A binder for this site on an actinomycete acylphosphatase has to solve a mixed chemical problem. A helix rich in acidic side chains lies among hydrophobic residues, with histidines and arginines around the edges. Covering the greasy parts also takes water away from nearby charges, which then need polar partners.

Target sequence: MSTQVRALIWVEGTVQGVGYRWWVTQHAERLGLVGHARNLSDGRVEIEAQGGSEAVQELIDMVTERRPRARRPGYTTGFLVEHHPPRPRAAGFHPW

Starting nanobody: QVQLQESGGGLVQPGGSLRLSCTASESISSLTRMGWYRQISGKERELVARIYTLTGITDYSDSVKGRFTITRDNTKNTVYLQMNSLKRGDTAVYYCNAGVYKSGRVEEIWGQGTQVTVSS

The two are predicted to dock like this:
């Protein structure tokens, strides 16, 4: 079994209004992660991802890539990642 | 540190095929992704193809879709790039690339490159 971890990720760039939150949600679900992707009023997207450590690492790789391929909307100019203890009873991944 | 070794480059006629290989010095299951970039003379490196470790999701640049295929063999720690229907515009140095998660971020690892030349 993989170690459970939780990451909060804030992504800057052309990430709002381009389908980015939905793309993040789709890939997080494929990875079996719980959490959310949420547009912030300052133009960033906040991503919470909880699950196995390798799955969280893969999501971080996917969502922080500066200029993605045609399949990921938008582009990233900056990001921050923080690690936090897992939340008990977390369920689902939500595109808030 | 993980090392990447490319092979399979060479000279081929337009319409021909080549298969590139990239072997990692450690298990490729410890990498977030592996893939191929290329540098056409006088241009910046560009992504060619990439495969993510857990999901198996592949990405291709538009210029190679339908002609190139990335695959992997975890037992040999190797990814392959099958290049079909090669065009003169595919002439470039092809670099293997991998991602590894360290200290809160993904760091990139590069191979030394292998030359592919498409010429009649």
């Amino acid at each position: 079994m993989s170690t459970q971890v939780r990451a909060l990720i804030w992504v800057e760039g052309t990430v709002q209004g381009v389908g980015y939150r939905w793309w993040v949600t789709q890939h997080a679900e494929r990875l079996g992660l719980v959490g959310h992707a949420r547009n912030l009023s300052d133009g960033r997207v906040e991503i919470e991802a909880q699950g196995g450590s390798e799955a969280v690492q893969e999501l971080i790789d996917m969502v922080t890539e500066r200029r993605p391929r045609a399949r990921r909307p938008g582009y990233t100019t900056g990001f921050l990642v923080e690690h936090h203890p897992p939340r008990p009873r977390a369920a689902g991944f939500h595109p808030w | 540190q993980v090392q990447l070794q490319e092979s399979g480059g060479g000279l081929v006629q337009p319409g021909g095929s080549l298969r590139l290989s990239c072997t990692a010095s450690e298990s490729i299951s410890s990498l977030t992704r592996m893939g191929w970039y290329r540098q056409i003379s006088g241009k910046e490196r560009e992504l060619v193809a990439r495969i993510y470790t857990l999901t198996g999701i592949t990405d291709y640049s538009d210029s190679v879709k339908g002609r190139f295929t990335i695959t992997r063999d975890n037992t040999k720690n190797t990814v392959y790039l099958q290049m079909n229907s090669l065009k003169r515009g595919d002439t470039a140095v092809y670099y293997c690339n991998a991602g590894v998660y360290k200290s809160g971020r993904v760091e990139e690892i590069w191979g030394q490159g292998t030359q592919v030349t498409v010429s009649s």

All structures and outcomes here came from a structural model, so they are plausible but untested predictions. Residues are numbered sequentially along each chain, without an antibody numbering scheme. Each candidate was compared with the baseline, the best design up to that point.

## Candidate 1: I57V

The binder's Ile57, in CDR2, rested against the target's His27 and Arg30. Shortening it to valine was predicted to improve binding. Val57 touched the target's Met62 instead, perhaps a better hydrophobic partner. The swap entered the baseline.

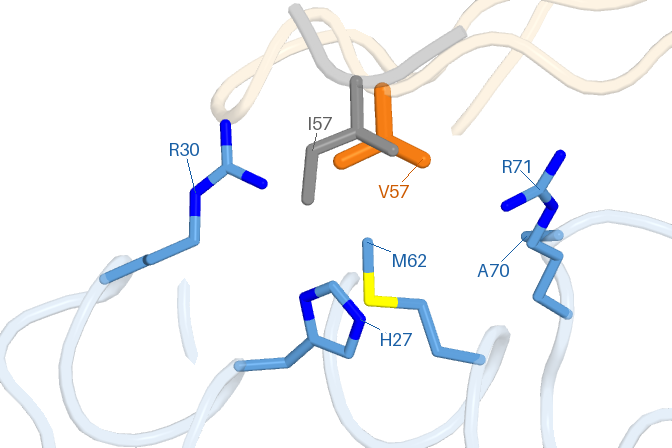
I57V near target His27, Arg30 and Met62, with the old side chain gray, the new one orange and target residues blue. Each close-up shows one of several predicted models, with close polar atoms joined by dashes; the text goes by what most predictions agree on, which may be fewer bonds.

## Candidate 2: Y52M

Tyr52, also in CDR2, lay against the target's Glu58, Asp61 and Met62. With methionine there, predicted binding fell sharply. The model found no reliable placement for the nanobody, suggesting that a flexible chain could not replace the flat ring.

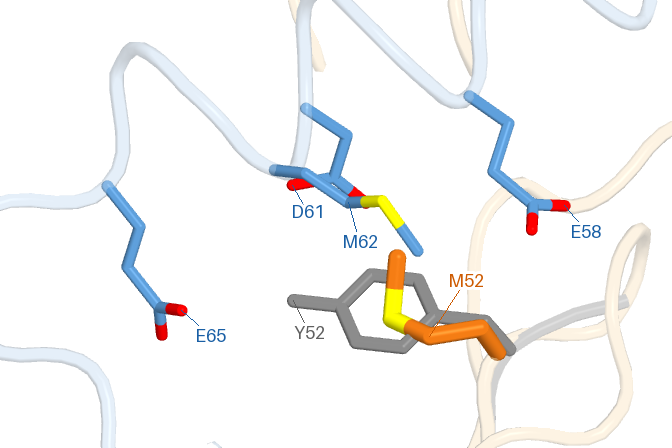
Y52M, overlaid on the baseline's pose, near target Glu58, Asp61 and Met62.

## Candidate 3: R33Y and T53L

Arg33 in CDR1 formed a salt bridge with the target's Asp61, and the backbone of Thr53 in CDR2 hydrogen-bonded to the target's Glu58. Together, the swaps were predicted to impair binding severely, and no dependable pose emerged. Losing the salt bridge was a plausible cause, but neither swap was tried alone.

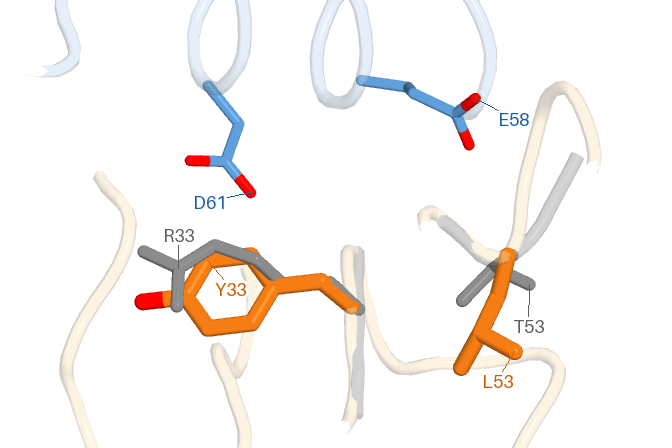
R33Y and T53L, overlaid on the baseline's pose, near target Glu58 and Asp61.

## Candidate 4: L54V

Leu54 in CDR2 touched the target's Leu31, Glu54, Ala55 and Glu58, with a backbone hydrogen bond to Glu58. Valine improved predicted binding and was carried forward. It kept all of these except Ala55. Elsewhere, the binder's Arg105 reached target Phe79, while its Val57 left Met62. Branching close to the backbone may have suited this loop.

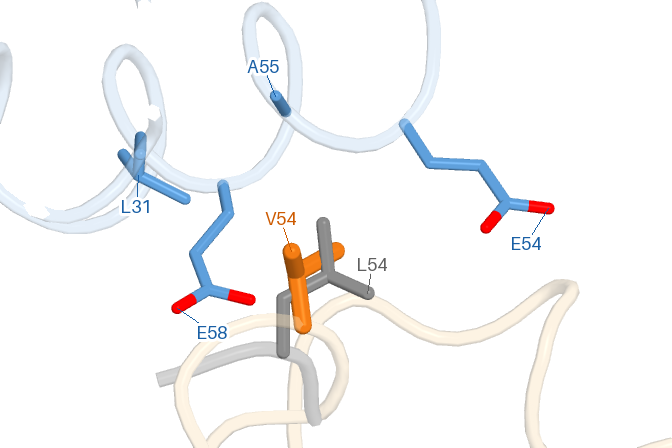
L54V near target Leu31, Glu54, Ala55 and Glu58.

## Candidate 5: Y101R

Tyr101 in CDR3 nestled against the target's Gln57, Ile60 and His83, hydrogen-bonding to the histidine. Arginine was predicted to impair binding greatly. The pose became uncertain, possibly because a charged chain made a poor cover for hydrophobic Ile60.

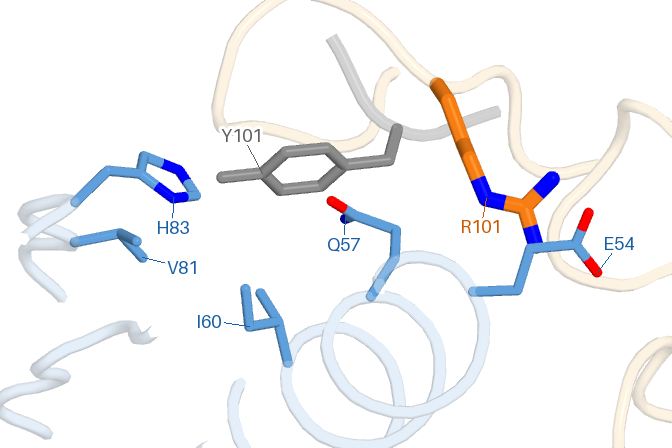
Y101R near target Gln57, Ile60 and His83.

## Candidate 6: T53N

The binder's Thr53 met the target's Glu58 through its backbone. Asparagine left predicted binding essentially unchanged, so threonine stayed. The hydrogen bond survived, as might be expected for one that did not involve the side chain.

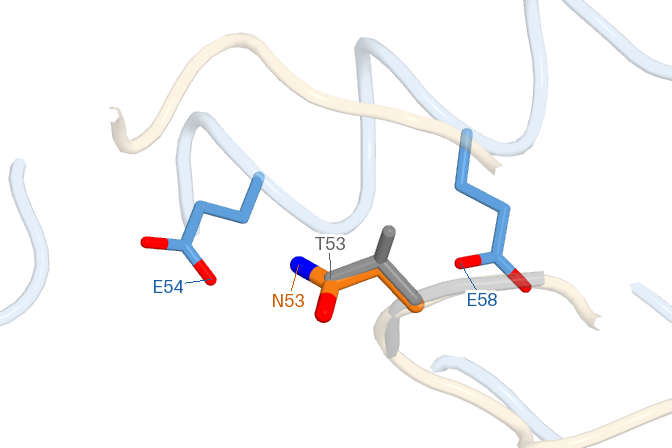
T53N near target Glu54 and Glu58.

## Candidate 7: V106I

Val106 in CDR3 leaned on the target's Asp61. Isoleucine made no clear difference to predicted binding and was not adopted. It touched the same aspartate, which probably had little to offer extra hydrocarbon, and the binder's Arg105 lost target Phe79.

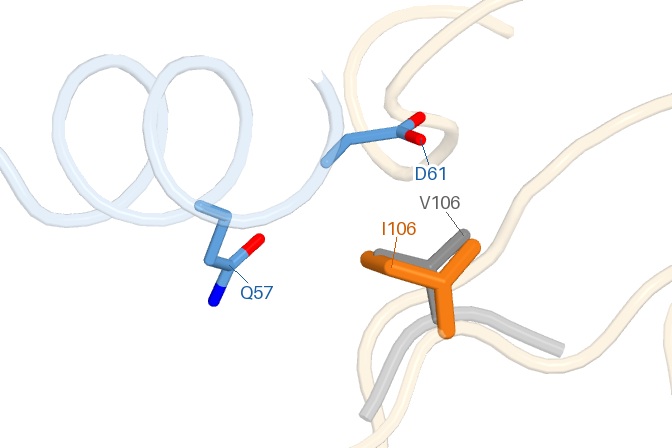
V106I near target Gln57 and Asp61.

## Candidate 8: T55S and G104E

Thr55 in CDR2 touched the target's Arg30 and Leu31 and hydrogen-bonded to Glu58 through both backbone and side chain. Gly104 in CDR3 only grazed the target's Phe79 and Val81. The pair was predicted to improve binding, and both swaps joined the baseline.

Ser55 preserved threonine's contacts, while Glu104 settled against target Val81 and His83. The binder's Thr32 gained contact with Glu58 and its Val57 with His27, though its Val54 stopped packing against Glu58. Either a slimmer hydroxyl-bearing residue or the added CDR3 surface could have helped.

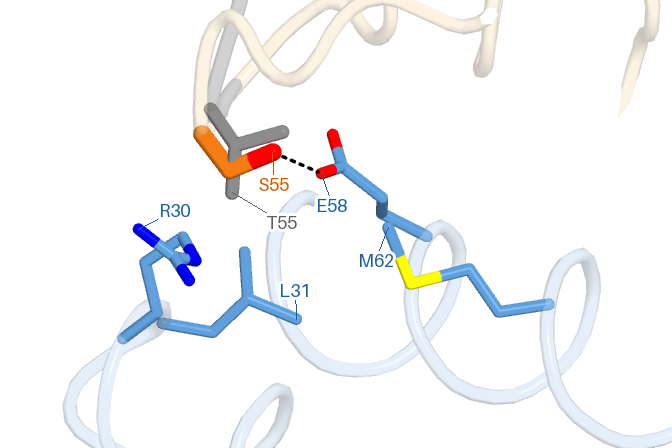
T55S near target Arg30, Leu31 and Glu58.

## Candidate 9: S55I

The binder's Ser55 sat against the target's Arg30 and Leu31, offering its hydroxyl and backbone to Glu58. Isoleucine caused a large drop in predicted binding, leaving no trustworthy pose. It was bulkier than serine or threonine and lacked their hydroxyl, so it probably deprived the carboxylate of a partner.

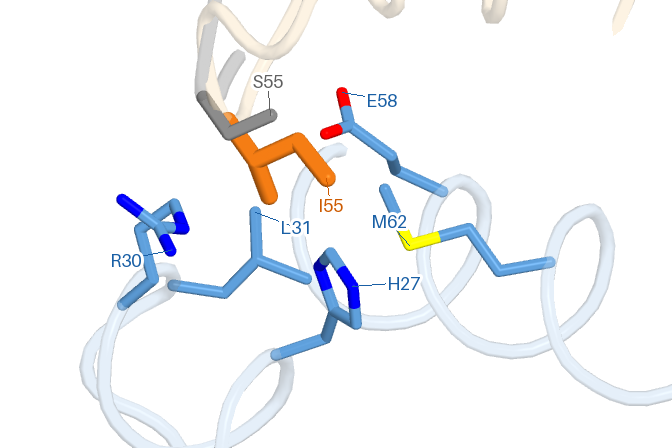
S55I, overlaid on the baseline's pose, near target Arg30, Leu31 and Glu58.

## Candidate 10: Y52W and V106T

The binder's Tyr52 now touched the target's Glu58 and Met62, and its Val106 touched Asp61. This combination was predicted to impair binding heavily. Trp52 extended to Asp61, and Thr106 hydrogen-bonded to target Gln57 and Asp61. However, the binder's Thr32 lost its packing against Gln57, Glu58 and Asp61, suggesting that the new contacts came at CDR1's expense.

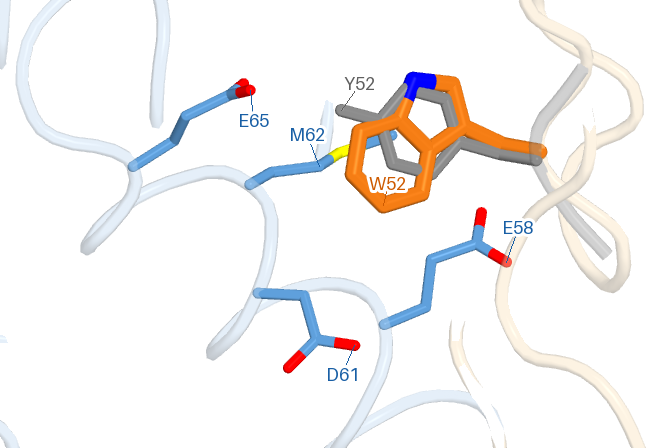
Y52W near target Glu58, Asp61 and Met62.

## Candidate 11: Y52W

Here tryptophan alone replaced the binder's Tyr52 against the target's Glu58 and Met62. Predicted binding was much weaker, so this swap could do the damage without V106T. The larger ring again reached Asp61, but the pose shifted, and the binder's Glu104 and Arg105 lost target Val81 and Phe79, respectively. The indole probably did not fit the space.

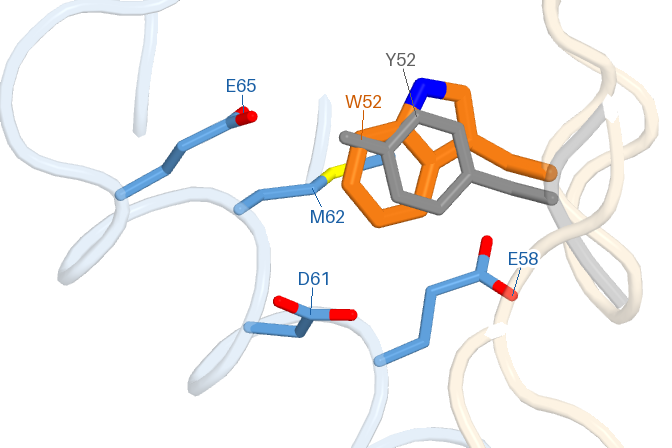
Y52W near target Glu58, Asp61, Met62 and Glu65.

## Candidate 12: Y101D

Aspartate replaced the binder's Tyr101, which had spanned the target's Gln57, Ile60 and His83. The model predicted a major loss of binding. Asp101 touched only Gln57, and the binder's Thr32 stopped packing on the acidic helix. The short side chain likely left Ile60 uncovered while bringing negative charge to an acidic surface.

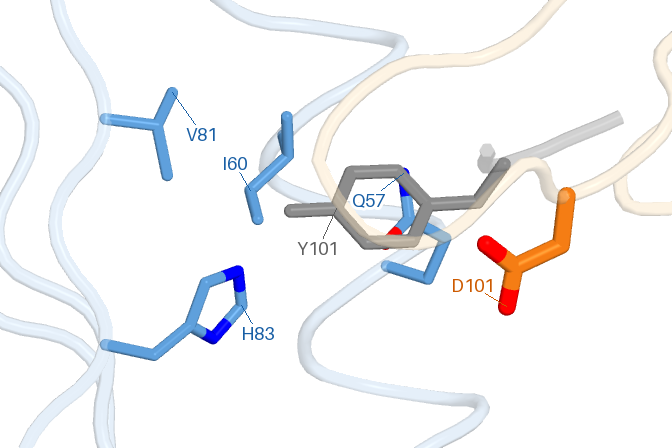
Y101D near target Gln57, Ile60 and His83.

## Candidate 13: Y101W

Tryptophan offered a larger ring in place of Tyr101 and its hydrogen bond to the target's His83. It was predicted to impair binding, though less than arginine or aspartate. Trp101 still touched target Gln57, Ile60 and His83, but the hydrogen bond disappeared, as did the CDR3 contacts with Val81 and Phe79. Aromatic bulk apparently supplied only part of what tyrosine did.

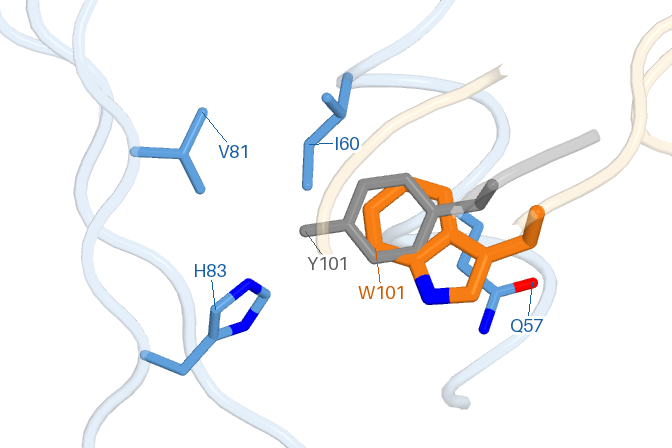
Y101W near target Gln57, Ile60, Val81 and His83.

## Candidate 14: V54I

In the current baseline, the binder's Val54 touched the target's Leu31, Glu54 and Ala55, with its backbone bonded to Glu58. Predicted binding held level with isoleucine, and valine was retained. The contacts were the same. Isoleucine is leucine's size but branches like valine, which suggested that shape mattered more than size here.

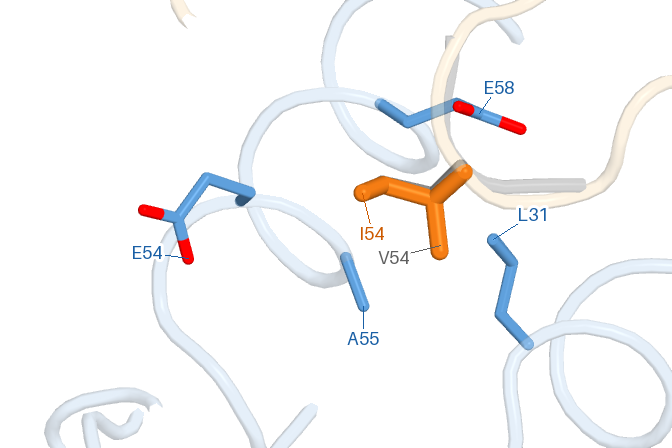
V54I near target Leu31, Glu54, Ala55 and Glu58.

## Candidate 15: Y52R

This swap put a positive charge where the binder's Tyr52 met the target's Glu58 and Met62. It was predicted to impair binding, if less drastically than methionine or tryptophan. Arg52 kept those contacts and formed salt bridges with target Asp61 and Glu65, but the binder's Ser55 lost Leu31 and its Val57 lost His27. Charge pairing may have only partly compensated for a poorer fit.

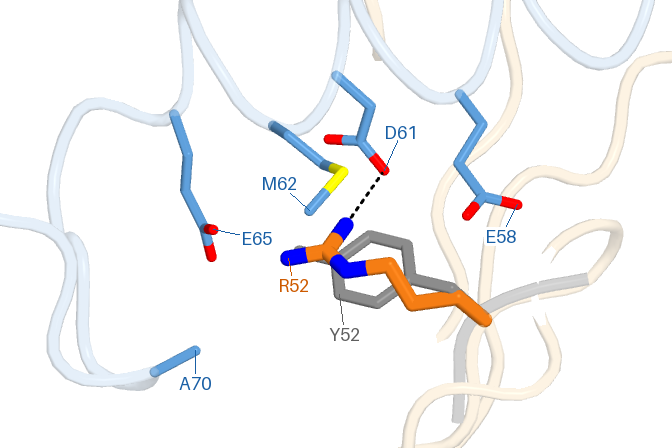
Y52R near target Glu58, Asp61, Met62 and Glu65.

## Candidate 16: Y101H

Histidine brought a smaller ring to the spot where the binder's Tyr101 contacted the target's Gln57, Ile60 and His83. Predicted binding suffered badly. His101 touched only Gln57, and CDR3 also lost Val81 and Phe79. The ring was probably too short to bridge the target's helix and strand.

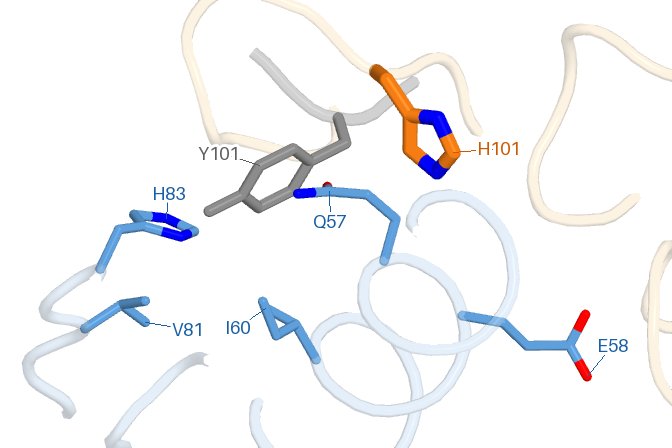
Y101H near target Gln57, Ile60, Val81 and His83.

## Candidate 17: E104G and V106T

The binder's Glu104 lay against the target's Val81 and His83, and its Val106 against Asp61. The paired swaps had no appreciable effect on predicted binding, so the baseline stood. Gly104 merely brushed target Ile60, Phe79 and Val81, while Thr106 added a hydrogen bond to Asp61. Glu104 may have contributed little, or the new bond may have offset its loss.

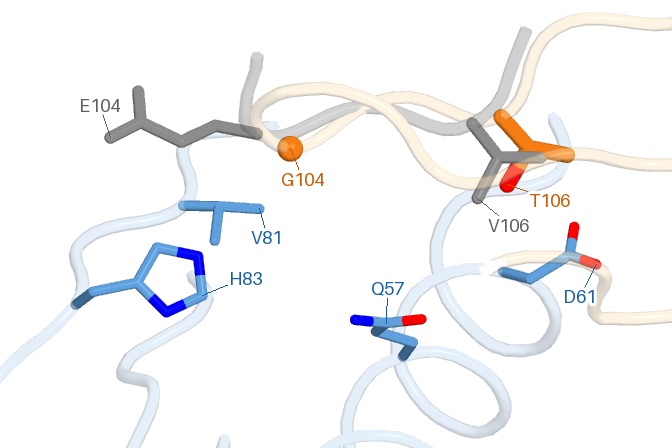
E104G and V106T near target Gln57, Asp61, Val81 and His83.

## The resulting design

Candidate 8 was the best overall, carrying L54V, T55S, I57V and G104E. It had a confidently modelled interface and was predicted to bind far better than the starting nanobody.

Final sequence: QVQLQESGGGLVQPGGSLRLSCTASESISSLTRMGWYRQISGKERELVARIYTVSGVTDYSDSVKGRFTITRDNTKNTVYLQMNSLKRGDTAVYYCNAGVYKSERVEEIWGQGTQVTVSS

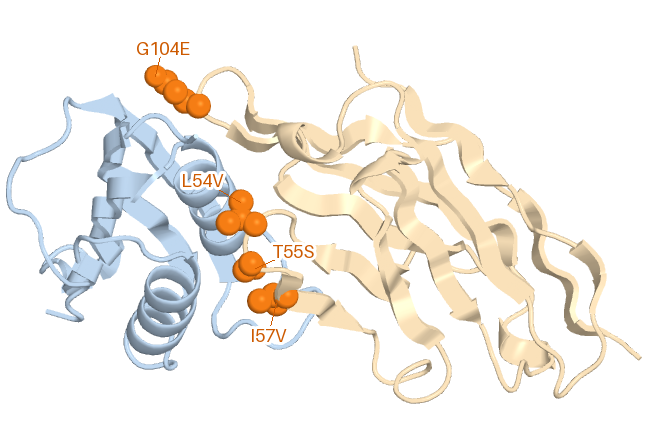
The final complex, with the target pale blue, the binder pale orange and side chains that differ from the start as orange spheres.

## What this target wants

The predictions favored tyrosine at binder positions 52 and 101. The first covered the target's Glu58 and Met62, and the second covered Gln57 and Ile60 while hydrogen-bonding to His83. Every replacement tried at either position weakened predicted binding, even when it added salt bridges.

Around the target's Glu58, the model favored CDR2 backbone hydrogen bonds, a small hydroxyl-bearing residue at binder position 55, valine or isoleucine at 54, and valine at 57. The binder's Arg33 and Arg50 paired with target Asp61 and Glu65, although their individual contributions were not isolated. Binder positions 53 and 106 accepted conservative changes, and 104 appeared flexible.

On these predictions, a designer should avoid replacing either tyrosine, putting a bulky hydrophobe at position 55, or adding contacts at the cost of the neighboring loops' fit.